The target is the probable RNA polymerase sigma factor rfaY from Flavobacteriaceae.

Target sequence: MNQSVFLKSVAPFQDKIFRFAKRLLISTEEAQDALQEVLLKLWQQHQNQHKIKNLEAFAMTLTKNWCFDKLKAKSTDNLSLSHFQYDAKNENSLQKQVETNDMVNLVKQLIDQLPEQQRMIIQLRDIEQYEFEEIEEITGIKQATLRVILSRARKSIREQMVGCYKG

Starting minibinder sequence: EDDEEKKEVEALIRLLGERDQDDDSGDDLFGKIFDKLFRILLVKLRNDDPDPSEIERAISEVSRLLFQ

Predicted starting complex, target first:
């Protein structure tokens, strides 16, 4: 496969790779690096393996693995707790809660403050709309566990949104 | 379009604010309201992200490396 055909074959989901990496790494620059690295690894694996049954799912698995390796290098304990604590002191910053764009920004911030596993599952299920079977293939996490993680993530966001609205 | 969607979002937020102290009721009723509100907001979030410029550097660099 030449390079032009390869780039065309990944074009339909390169945006998904970027969004997924950005959700996990919470950095545009790091997400750009992740996208580049994943595409290069896909190229190398494609040349070494002639049969990839689901290129998109494989790409998302590579993205997950690369991002979690990056997060482990950054000390994942610090990342999950520090991000949540950053916004714990944000009082009434959302008094403009009736504005749709303000609500989109709120939801984005709340998702970015979730623990990394919850961020991953909410991105794959609620944003990219993968089915639970596909998410199990991408992540290796059993569907029953995926449902629990997603329920916790959604509950956390709901509670924080309600607190801001009432407040 | 924007006015109608804004009214729908405001109505959903109002319904969420009407939920009181019952966690079991919150799981069923707020779950349905939250899912609808969340879907609307996530569609908007996904449509704004990524801007093509955000991934252009990475795609250009991959192209450069592959064509060497």
């Amino acid at each position: 496969m030449n390079q032009s055909v390869f780039l065309k074959s990944v074009a339909p989901f390169q945006d998904k790779i970027f969004r997924f990496a950005k959700r996990l790494l919470i950095s545009t620059e790091e997400a750009q690096d992740a996208l580049q690295e994943v595409l290069l690894k896909l190229w190398q694996q494609h040349q070494n393996q002639h049969k990839i049954k689901n290129l998109e799912a494989f790409a998302m698995t590579l993205t997950k693995n690369w991002c979690f390796d990056k997060l482990k290098a950054k000390s994942t304990d610090n990342l999950s707790l520090s991000h949540f604590q950053y916004d714990a002191k944000n009082e009434n910053s959302l008094q403009k809660q009736v504005e749709t764009n303000d609500m989109v920004n709120l939801v984005k911030q709340l998702i970015d403050q979730l623990p990394e596993q919850q961020r991953m599952i909410i991105q794959l299920r609620d944003i990219e709309q993968y089915e639970f079977e596909e998410i199990e293939e991408i992540t290796g996490i059993k569907q029953a566990t995926l449902r629990v993680i997603l329920s916790r993530a959604r509950k956390s966001i709901r509670e924080q949104m309600v607190g801001c609205y009432k407040g | 379009e924007d006015d109608e969607e804004k009214k729908e979002v405001e109505a959903l937020i109002r319904l969420l604010g009407e939920r009181d102290q019952d966690d079991d009721s919150g799981d069923d009723l707020f779950g349905k309201i939250f899912d609808k509100l969340f879907r609307i907001l996530l569609v908007k979030l996904r449509n704004d992200d990524p801007d093509p410029s955000e991934i252009e550097r990475a795609i250009s660099e991959v192209s450069r490396l592959l064509f060497q």

However plausible they seem, the structures and binding effects described here are computed predictions, not measurements.

## Trial 1: K44A and E54V

With K44A and E54V, predicted affinity decreases. In the parent sequence, Lys44 on helix 2 rests against target Thr100 and Val104. Glu54 on helix 3 lies against target Phe18 and Thr28 and forms a salt bridge with Lys22. The variant cannot be placed reliably on the target, but shorter reach and the missing charge are plausible costs. Neither replacement is kept.

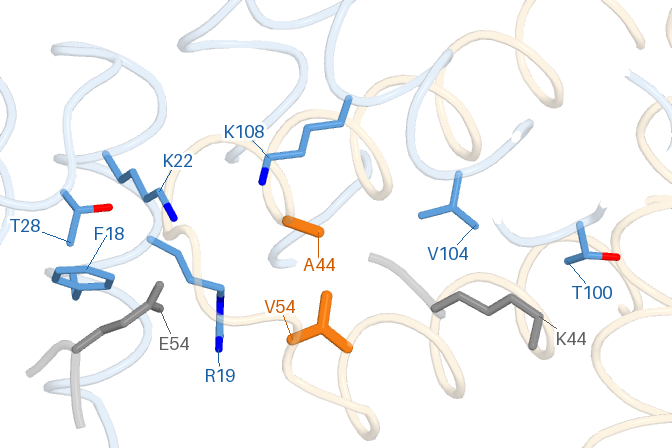
E54V and K44A overlaid on the parent pose, with old side chains gray, new ones orange, and target residues including Phe18, Lys22, Thr100 and Val104 blue. In every panel, a dashed line is a polar contact in that particular model; the text goes by what most predictions agree on, which may be fewer bonds.

## Trial 2: G17N and A58L

The pair G17N and A58L is computed to be unfavorable. Gly17 on helix 1 only grazes target Tyr165, while Ala58 on helix 3 fits among target Gln32, Leu35 and Gln36. Leucine may be too bulky for that space, although the variant's pose is too uncertain to show it. The parent sequence stands.

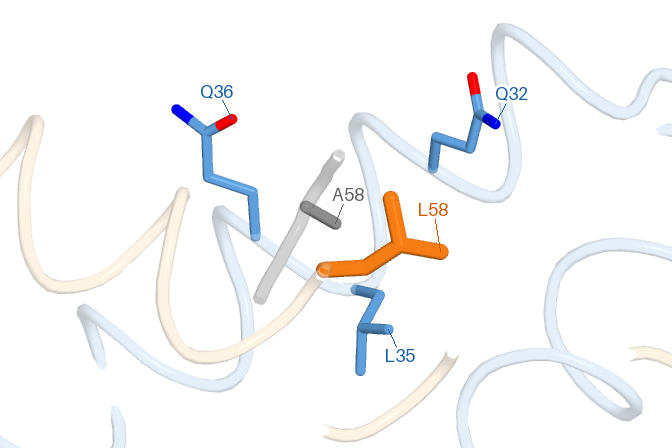
A58L overlaid on the parent pose beside target Gln32, Leu35 and Gln36.

## Trial 3: L45I and L65M

Together, L45I and L65M are predicted to be advantageous. Leu45 on helix 2 contacts target Val104 and Lys108; isoleucine keeps Lys108 and exchanges Val104 for Val107 and Ile127. On helix 3, Met65 meets target Leu40 just as leucine does, while Ala58 loses target Gln36. Isoleucine branches closer to the backbone and may fit its hydrophobic patch better, though its effect is not isolated. Both replacements enter the parent sequence.

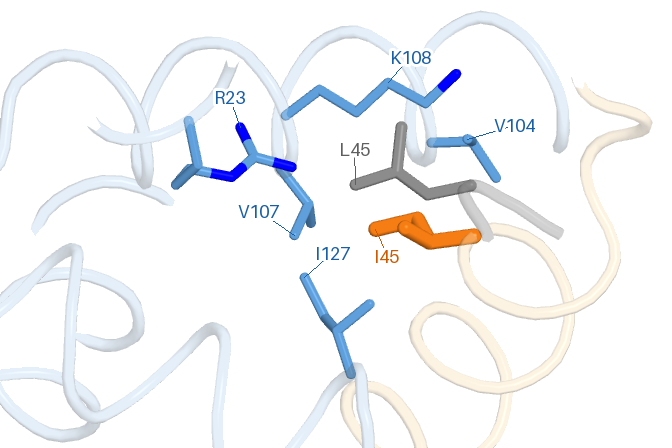
L45I among target Val104, Val107, Lys108 and Ile127.

## Trial 4: E8M and I59Y

When E8M and I59Y are introduced, predicted affinity decreases sharply. Binder Glu8 has no lasting contact with the target, whereas Ile59 on helix 3 sits against target Gln14 and Leu35. No dependable pose emerges, so crowding by the large tyrosine ring is only an inference. Both replacements are discarded.

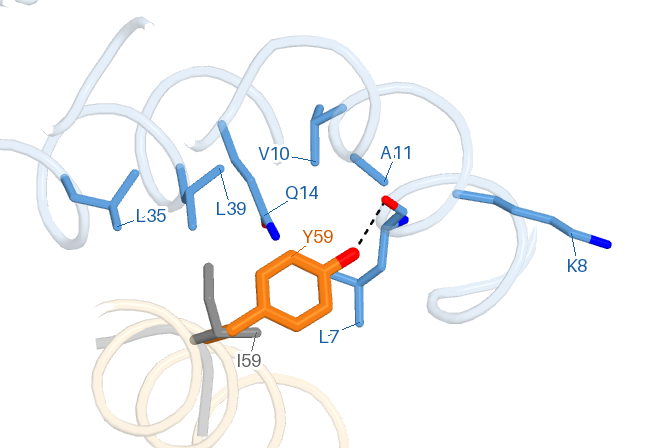
I59Y near target Ala11, Gln14, Leu35 and Leu39.

## Trial 5: L37E and F38A

The replacements L37E and F38A are predicted to be severely damaging. On helix 2, Leu37 touches target Met161, and Phe38 nestles among target Val107, Ile122 and Ile157. The variant has no reliable binding geometry, plausibly because it brings a charge to a nonpolar surface while removing the ring that covers it. The parent sequence is unchanged.

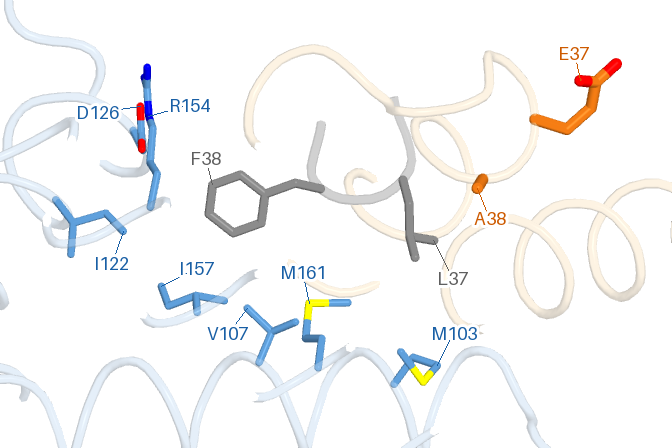
F38A and L37E overlaid on the parent pose with target Val107, Ile122, Ile157 and Met161.

## Trial 6: I13E, R46I and I59S

Combining I13E, R46I and I59S is computed to be highly unfavorable. Ile13 on helix 1 contacts target Val98, Met103 and Tyr165. Arg46 on helix 2 hydrogen-bonds to the backbone of target Asp126 and lies along Ile127 and Gln129. An isoleucine side chain cannot make that bond, and the other two replacements put polar groups where hydrophobic ones meet the target. Any of these could explain the poorly defined complex, and none is kept.

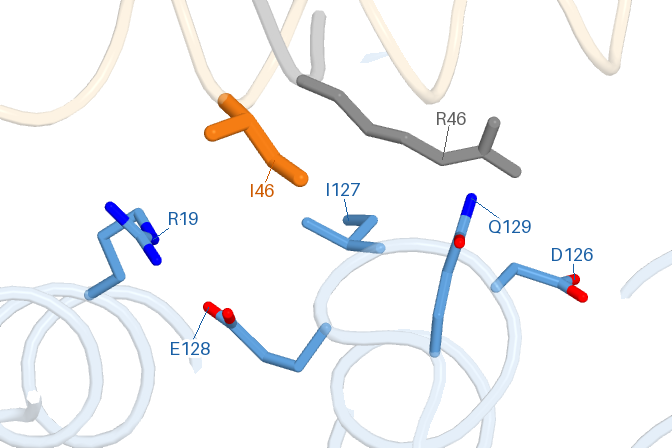
R46I beside target Arg19, Asp126, Ile127 and Gln129.

## Trial 7: I45M, P50A and A58F

With I45M, P50A and A58F, predicted affinity decreases greatly. Flexible methionine replaces the branched side chain facing target Val107, Lys108 and Ile127. Binder Pro50 only brushes target Asp15 but may stiffen its loop. Phenylalanine, like leucine in trial 2, enlarges position 58 beside target Gln32 and Leu35, again suggesting limited room. There is no trustworthy pose to distinguish these explanations, and all three replacements are dropped.

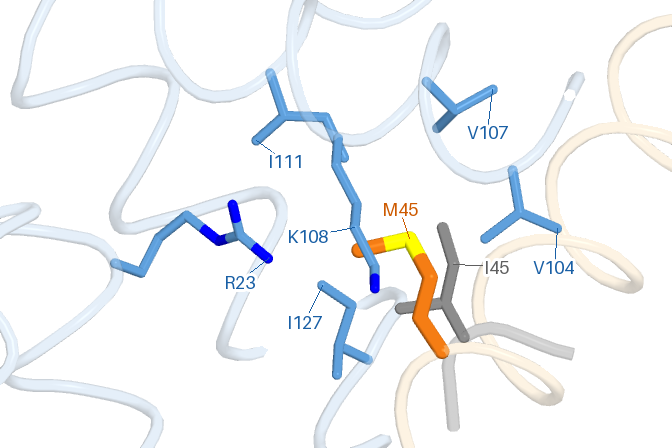
I45M near target Val107, Lys108, Ile111 and Ile127.

## Trial 8: I13M and L42S

After I13M and L42S, predicted affinity increases. Met13 retains target Met103 and Tyr165 and trades Val98 for Met161, so a longer, pliable nonpolar chain may suit this methionine-rich surface. On helix 2, Ser42 only skims target Asp126, which leucine contacts more fully.

Elsewhere, binder Phe38, Asp48 and Ala58 gain contact with target Asp126, Lys108 and Gln36, respectively, while binder Leu41 loses target Val107. Either replacement could be responsible, and both are carried forward.

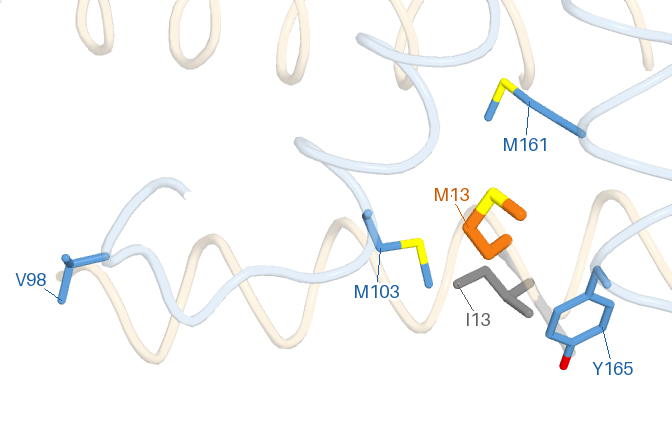
I13M among target Val98, Met103, Met161 and Tyr165.

## Trial 9: M13R, L16I and R57Q

The set M13R, L16I and R57Q is predicted to be damaging. Arg13 keeps target Tyr165 and hydrogen-bonds to the Val98 backbone, but gives up Met103 and Met161. On helix 3, Gln57 loses arginine's hydrogen bond to target Gln32 and salt bridge with Asp33. Ile16 on helix 1 makes fuller contact with target Val162 and adds Tyr165, apparently too little to compensate. The parent sequence stays.

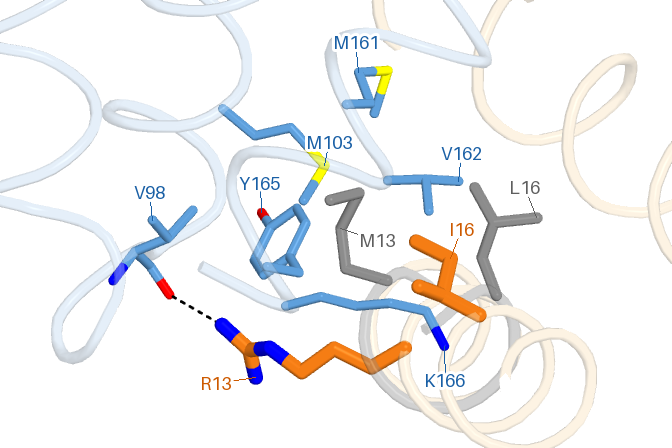
M13R and L16I with target Val98, Met103, Met161, Val162 and Tyr165.

## Trial 10: E10Q, F30Y and G31L

Taken together, E10Q, F30Y and G31L are computed to be favorable. Phe30 and Gly31 on helix 2 scarcely reach target Arg158, whereas Tyr30 and Leu31 both settle against it. Arginine offers an aliphatic stem and a flat head for such packing, which may explain the gain. Binder position 10 has no steady partner before or after, and Asp48 loses target Lys108. All three replacements join the parent sequence.

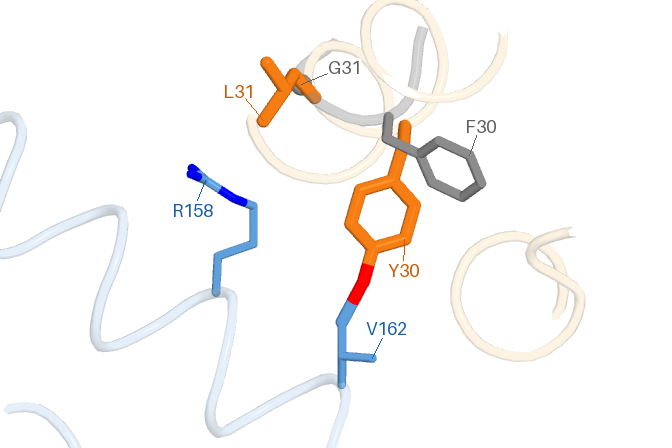
F30Y and G31L beside target Arg158 and Val162.

## Trial 11: K6N and G17A

With K6N and G17A on helix 1, predicted affinity increases. Asn6 turns a glancing contact with target Thr100 into a hydrogen bond. Where glycine hardly meets the target, Ala17 rests against target Tyr165 and Lys166 and makes a backbone hydrogen bond to the latter. Alanine also generally stabilizes helices better than glycine.

Nearby, binder Met13 and Leu16 engage target Val162, and binder Asp20 forms a salt bridge with target Lys166. These gains seem to outweigh losses on helix 3, including the salt bridge from Glu54 to target Lys22. Both replacements are kept.

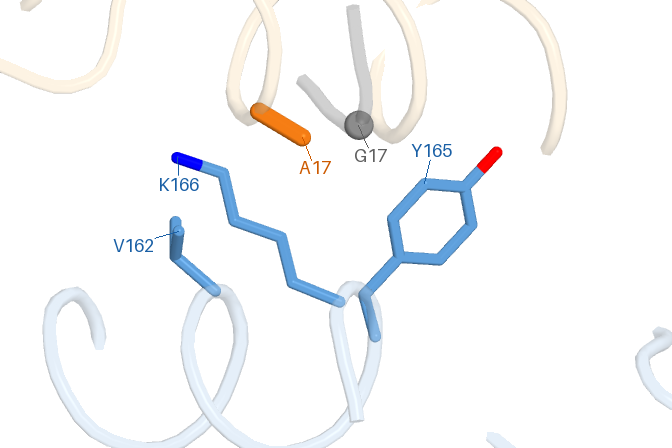
G17A near target Val162, Tyr165 and Lys166.

## Trial 12: S25P and F38Y

Pairing S25P with F38Y is predicted to be strongly damaging. Tyr38 gains a hydrogen bond to target Asp126 but loses Ile122, while binder Asn6 and Val9 lose their hold on target Thr100. The hydroxyl may sit poorly in this mostly hydrophobic site. Binder position 25 has no steady target contact in either form, though proline could distort its loop. Neither replacement is retained.

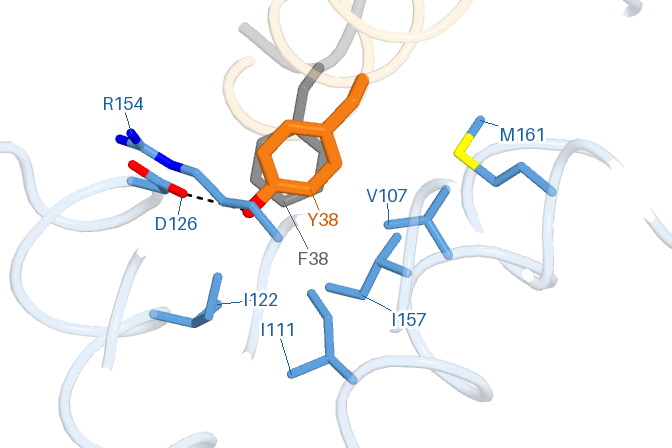
F38Y among target Val107, Ile122, Asp126 and Ile157.

## Trial 13: V9L and F38Y

The combination of V9L and F38Y is computed to be unfavorable. Tyr38 again bonds to target Asp126 at the expense of Ile122. On helix 1, Leu9 keeps target Met103 but not Thr100, which binder Asn6 and Lys44 also lose. The recurrence casts suspicion on tyrosine, although the milder decline than in trial 12 suggests that the accompanying replacement matters too. The parent sequence remains.

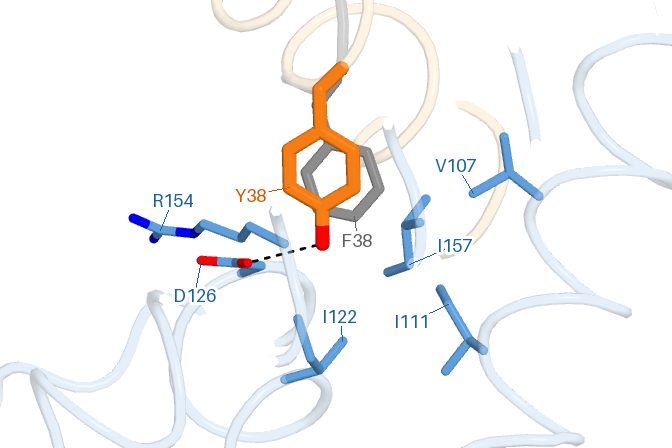
F38Y with target Ile122, Asp126, Arg154 and Ile157.

## Trial 14: R19Y and D22K

The replacements R19Y and D22K are predicted to be tolerated, leaving affinity about the same. Binder positions 19, on helix 1, and 22, in the following loop, make no persistent target contact before or after. That probably explains why even a charge reversal matters so little. With no clear gain, the pair is not adopted.

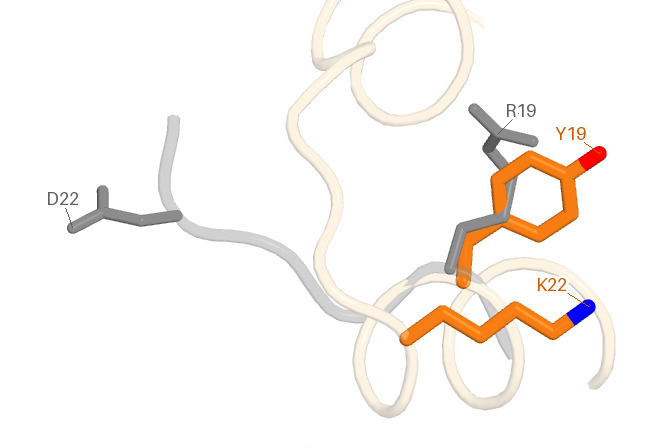
D22K and R19Y, with the parent binder overlaid on the new pose and no target residue near enough to draw.

## Trial 15: K36I, F38Y and L41I

With K36I, F38Y and L41I on helix 2, predicted affinity decreases steeply. Tyr38 once more bonds to target Asp126, here losing both Val107 and Ile122, and binder Phe34 exchanges target Arg154 for Met161. Ile41 keeps target Met103 and adds Val104 and Val107, while position 36 stays out of steady contact. New contacts apparently need not repay disturbed packing around position 38. The variant is set aside.

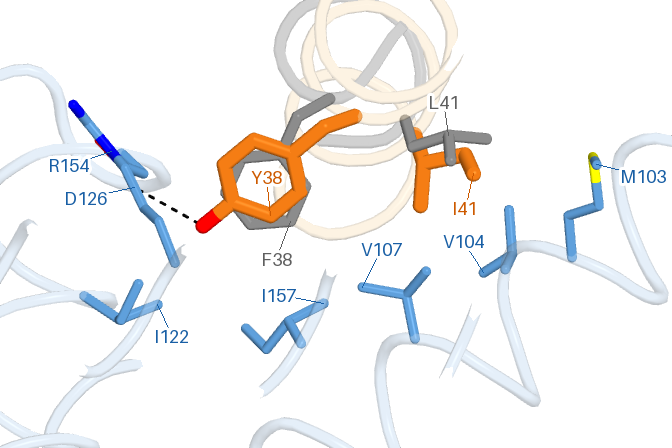
F38Y and L41I near target Met103, Val104, Val107, Ile122 and Asp126.

## Trial 16: L16I and E61L

Introducing L16I and E61L is computed to be unfavorable. In contrast to trial 9, isoleucine loosens the contact with target Val162, which Leu16 makes well in this parent sequence. Binder Asp20 also loses its salt bridge with target Lys166. On helix 3, Leu61 meets target Gln36 more fully and Glu54 regains its bridge to target Lys22, but these gains seem insufficient. Both replacements are dropped.

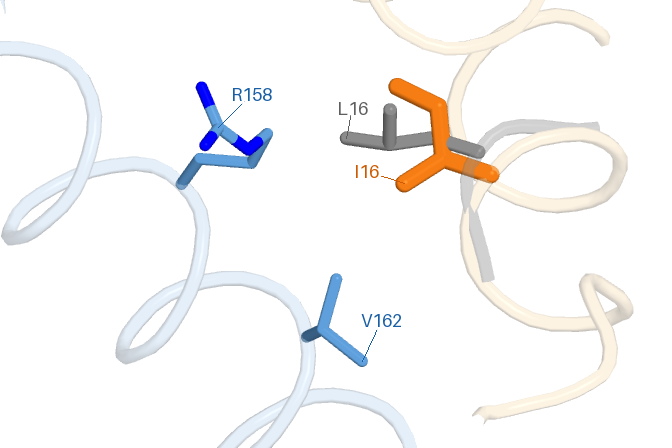
L16I beside target Arg158 and Val162.

## Trial 17: K44F, E61Q and L66H

Together, K44F, E61Q and L66H are predicted to be very damaging. Leu66, near the end of helix 3, lies among target Gln3, Phe6, Leu7 and Trp43 and makes a backbone hydrogen bond to Gln3. The more polar histidine keeps none of this, making it the likeliest cause. Phe44 also loses target Thr100 and helix 1 sheds contacts, although Gln61 sits more firmly on target Gln36. The parent sequence is retained.

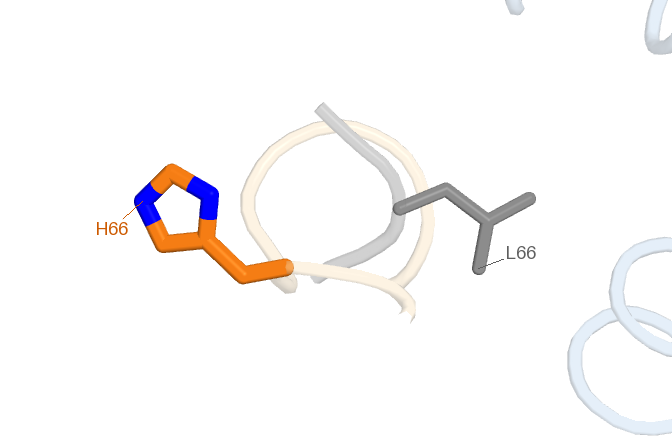
L66H, with the parent binder overlaid on the new pose and no target residue within drawing range.

## What the predictions favor

The best design comes from trial 11 and carries K6N, E10Q, I13M, G17A, F30Y, G31L, L42S, L45I and L65M. Its predicted affinity is far higher than that of the starting design, and its interface is modelled with confidence.

Final sequence: EDDEENKEVQALMRLLAERDQDDDSGDDLYLKIFDKLFRILSVKIRNDDPDPSEIERAISEVSRMLFQ

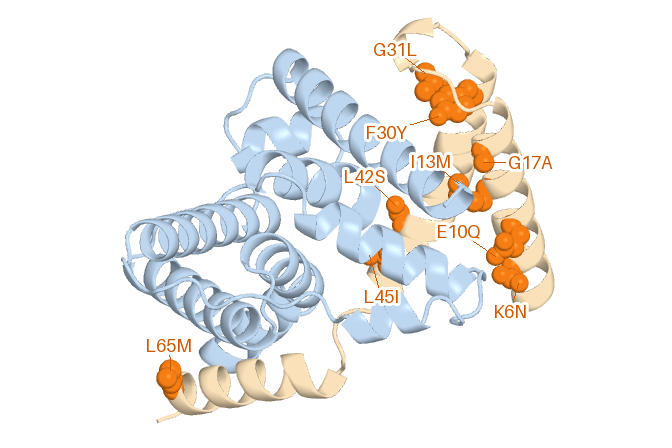
The final complex, with the target pale blue, the binder pale orange and side chains that differ from the start as orange spheres.

Because every trial combines replacements, preferences at single positions are inferences. The predictions favor a hydrophobic face on helix 2, with Phe38 against target Val107, Ile122 and Ile157, supported by binder Phe34, Leu37, Leu41 and a branched Ile45. Bulky side chains at positions 30 and 31 cover target Arg158.

On helix 1, they favor flexible, nonpolar Met13, with Leu16 and a small Ala17, along the target stretch from Met161 to Lys166. On helix 3, they favor a small residue at 58 and aliphatic ones at 59 and 66; Ile55 and Val62 also make extensive contact but remain untested. Polar links complete the model, joining binder Asn6, Asp20, Asp48 and Asp49 to target Thr100, Lys166, Lys108 and Lys22, respectively.

The predictions disfavor variants with charge at 13 or 37, bulk at 58, tyrosine or serine at 59, histidine at 66, or isoleucine at 16. At 38, they favor phenylalanine over both alanine and tyrosine, even though tyrosine adds a hydrogen bond.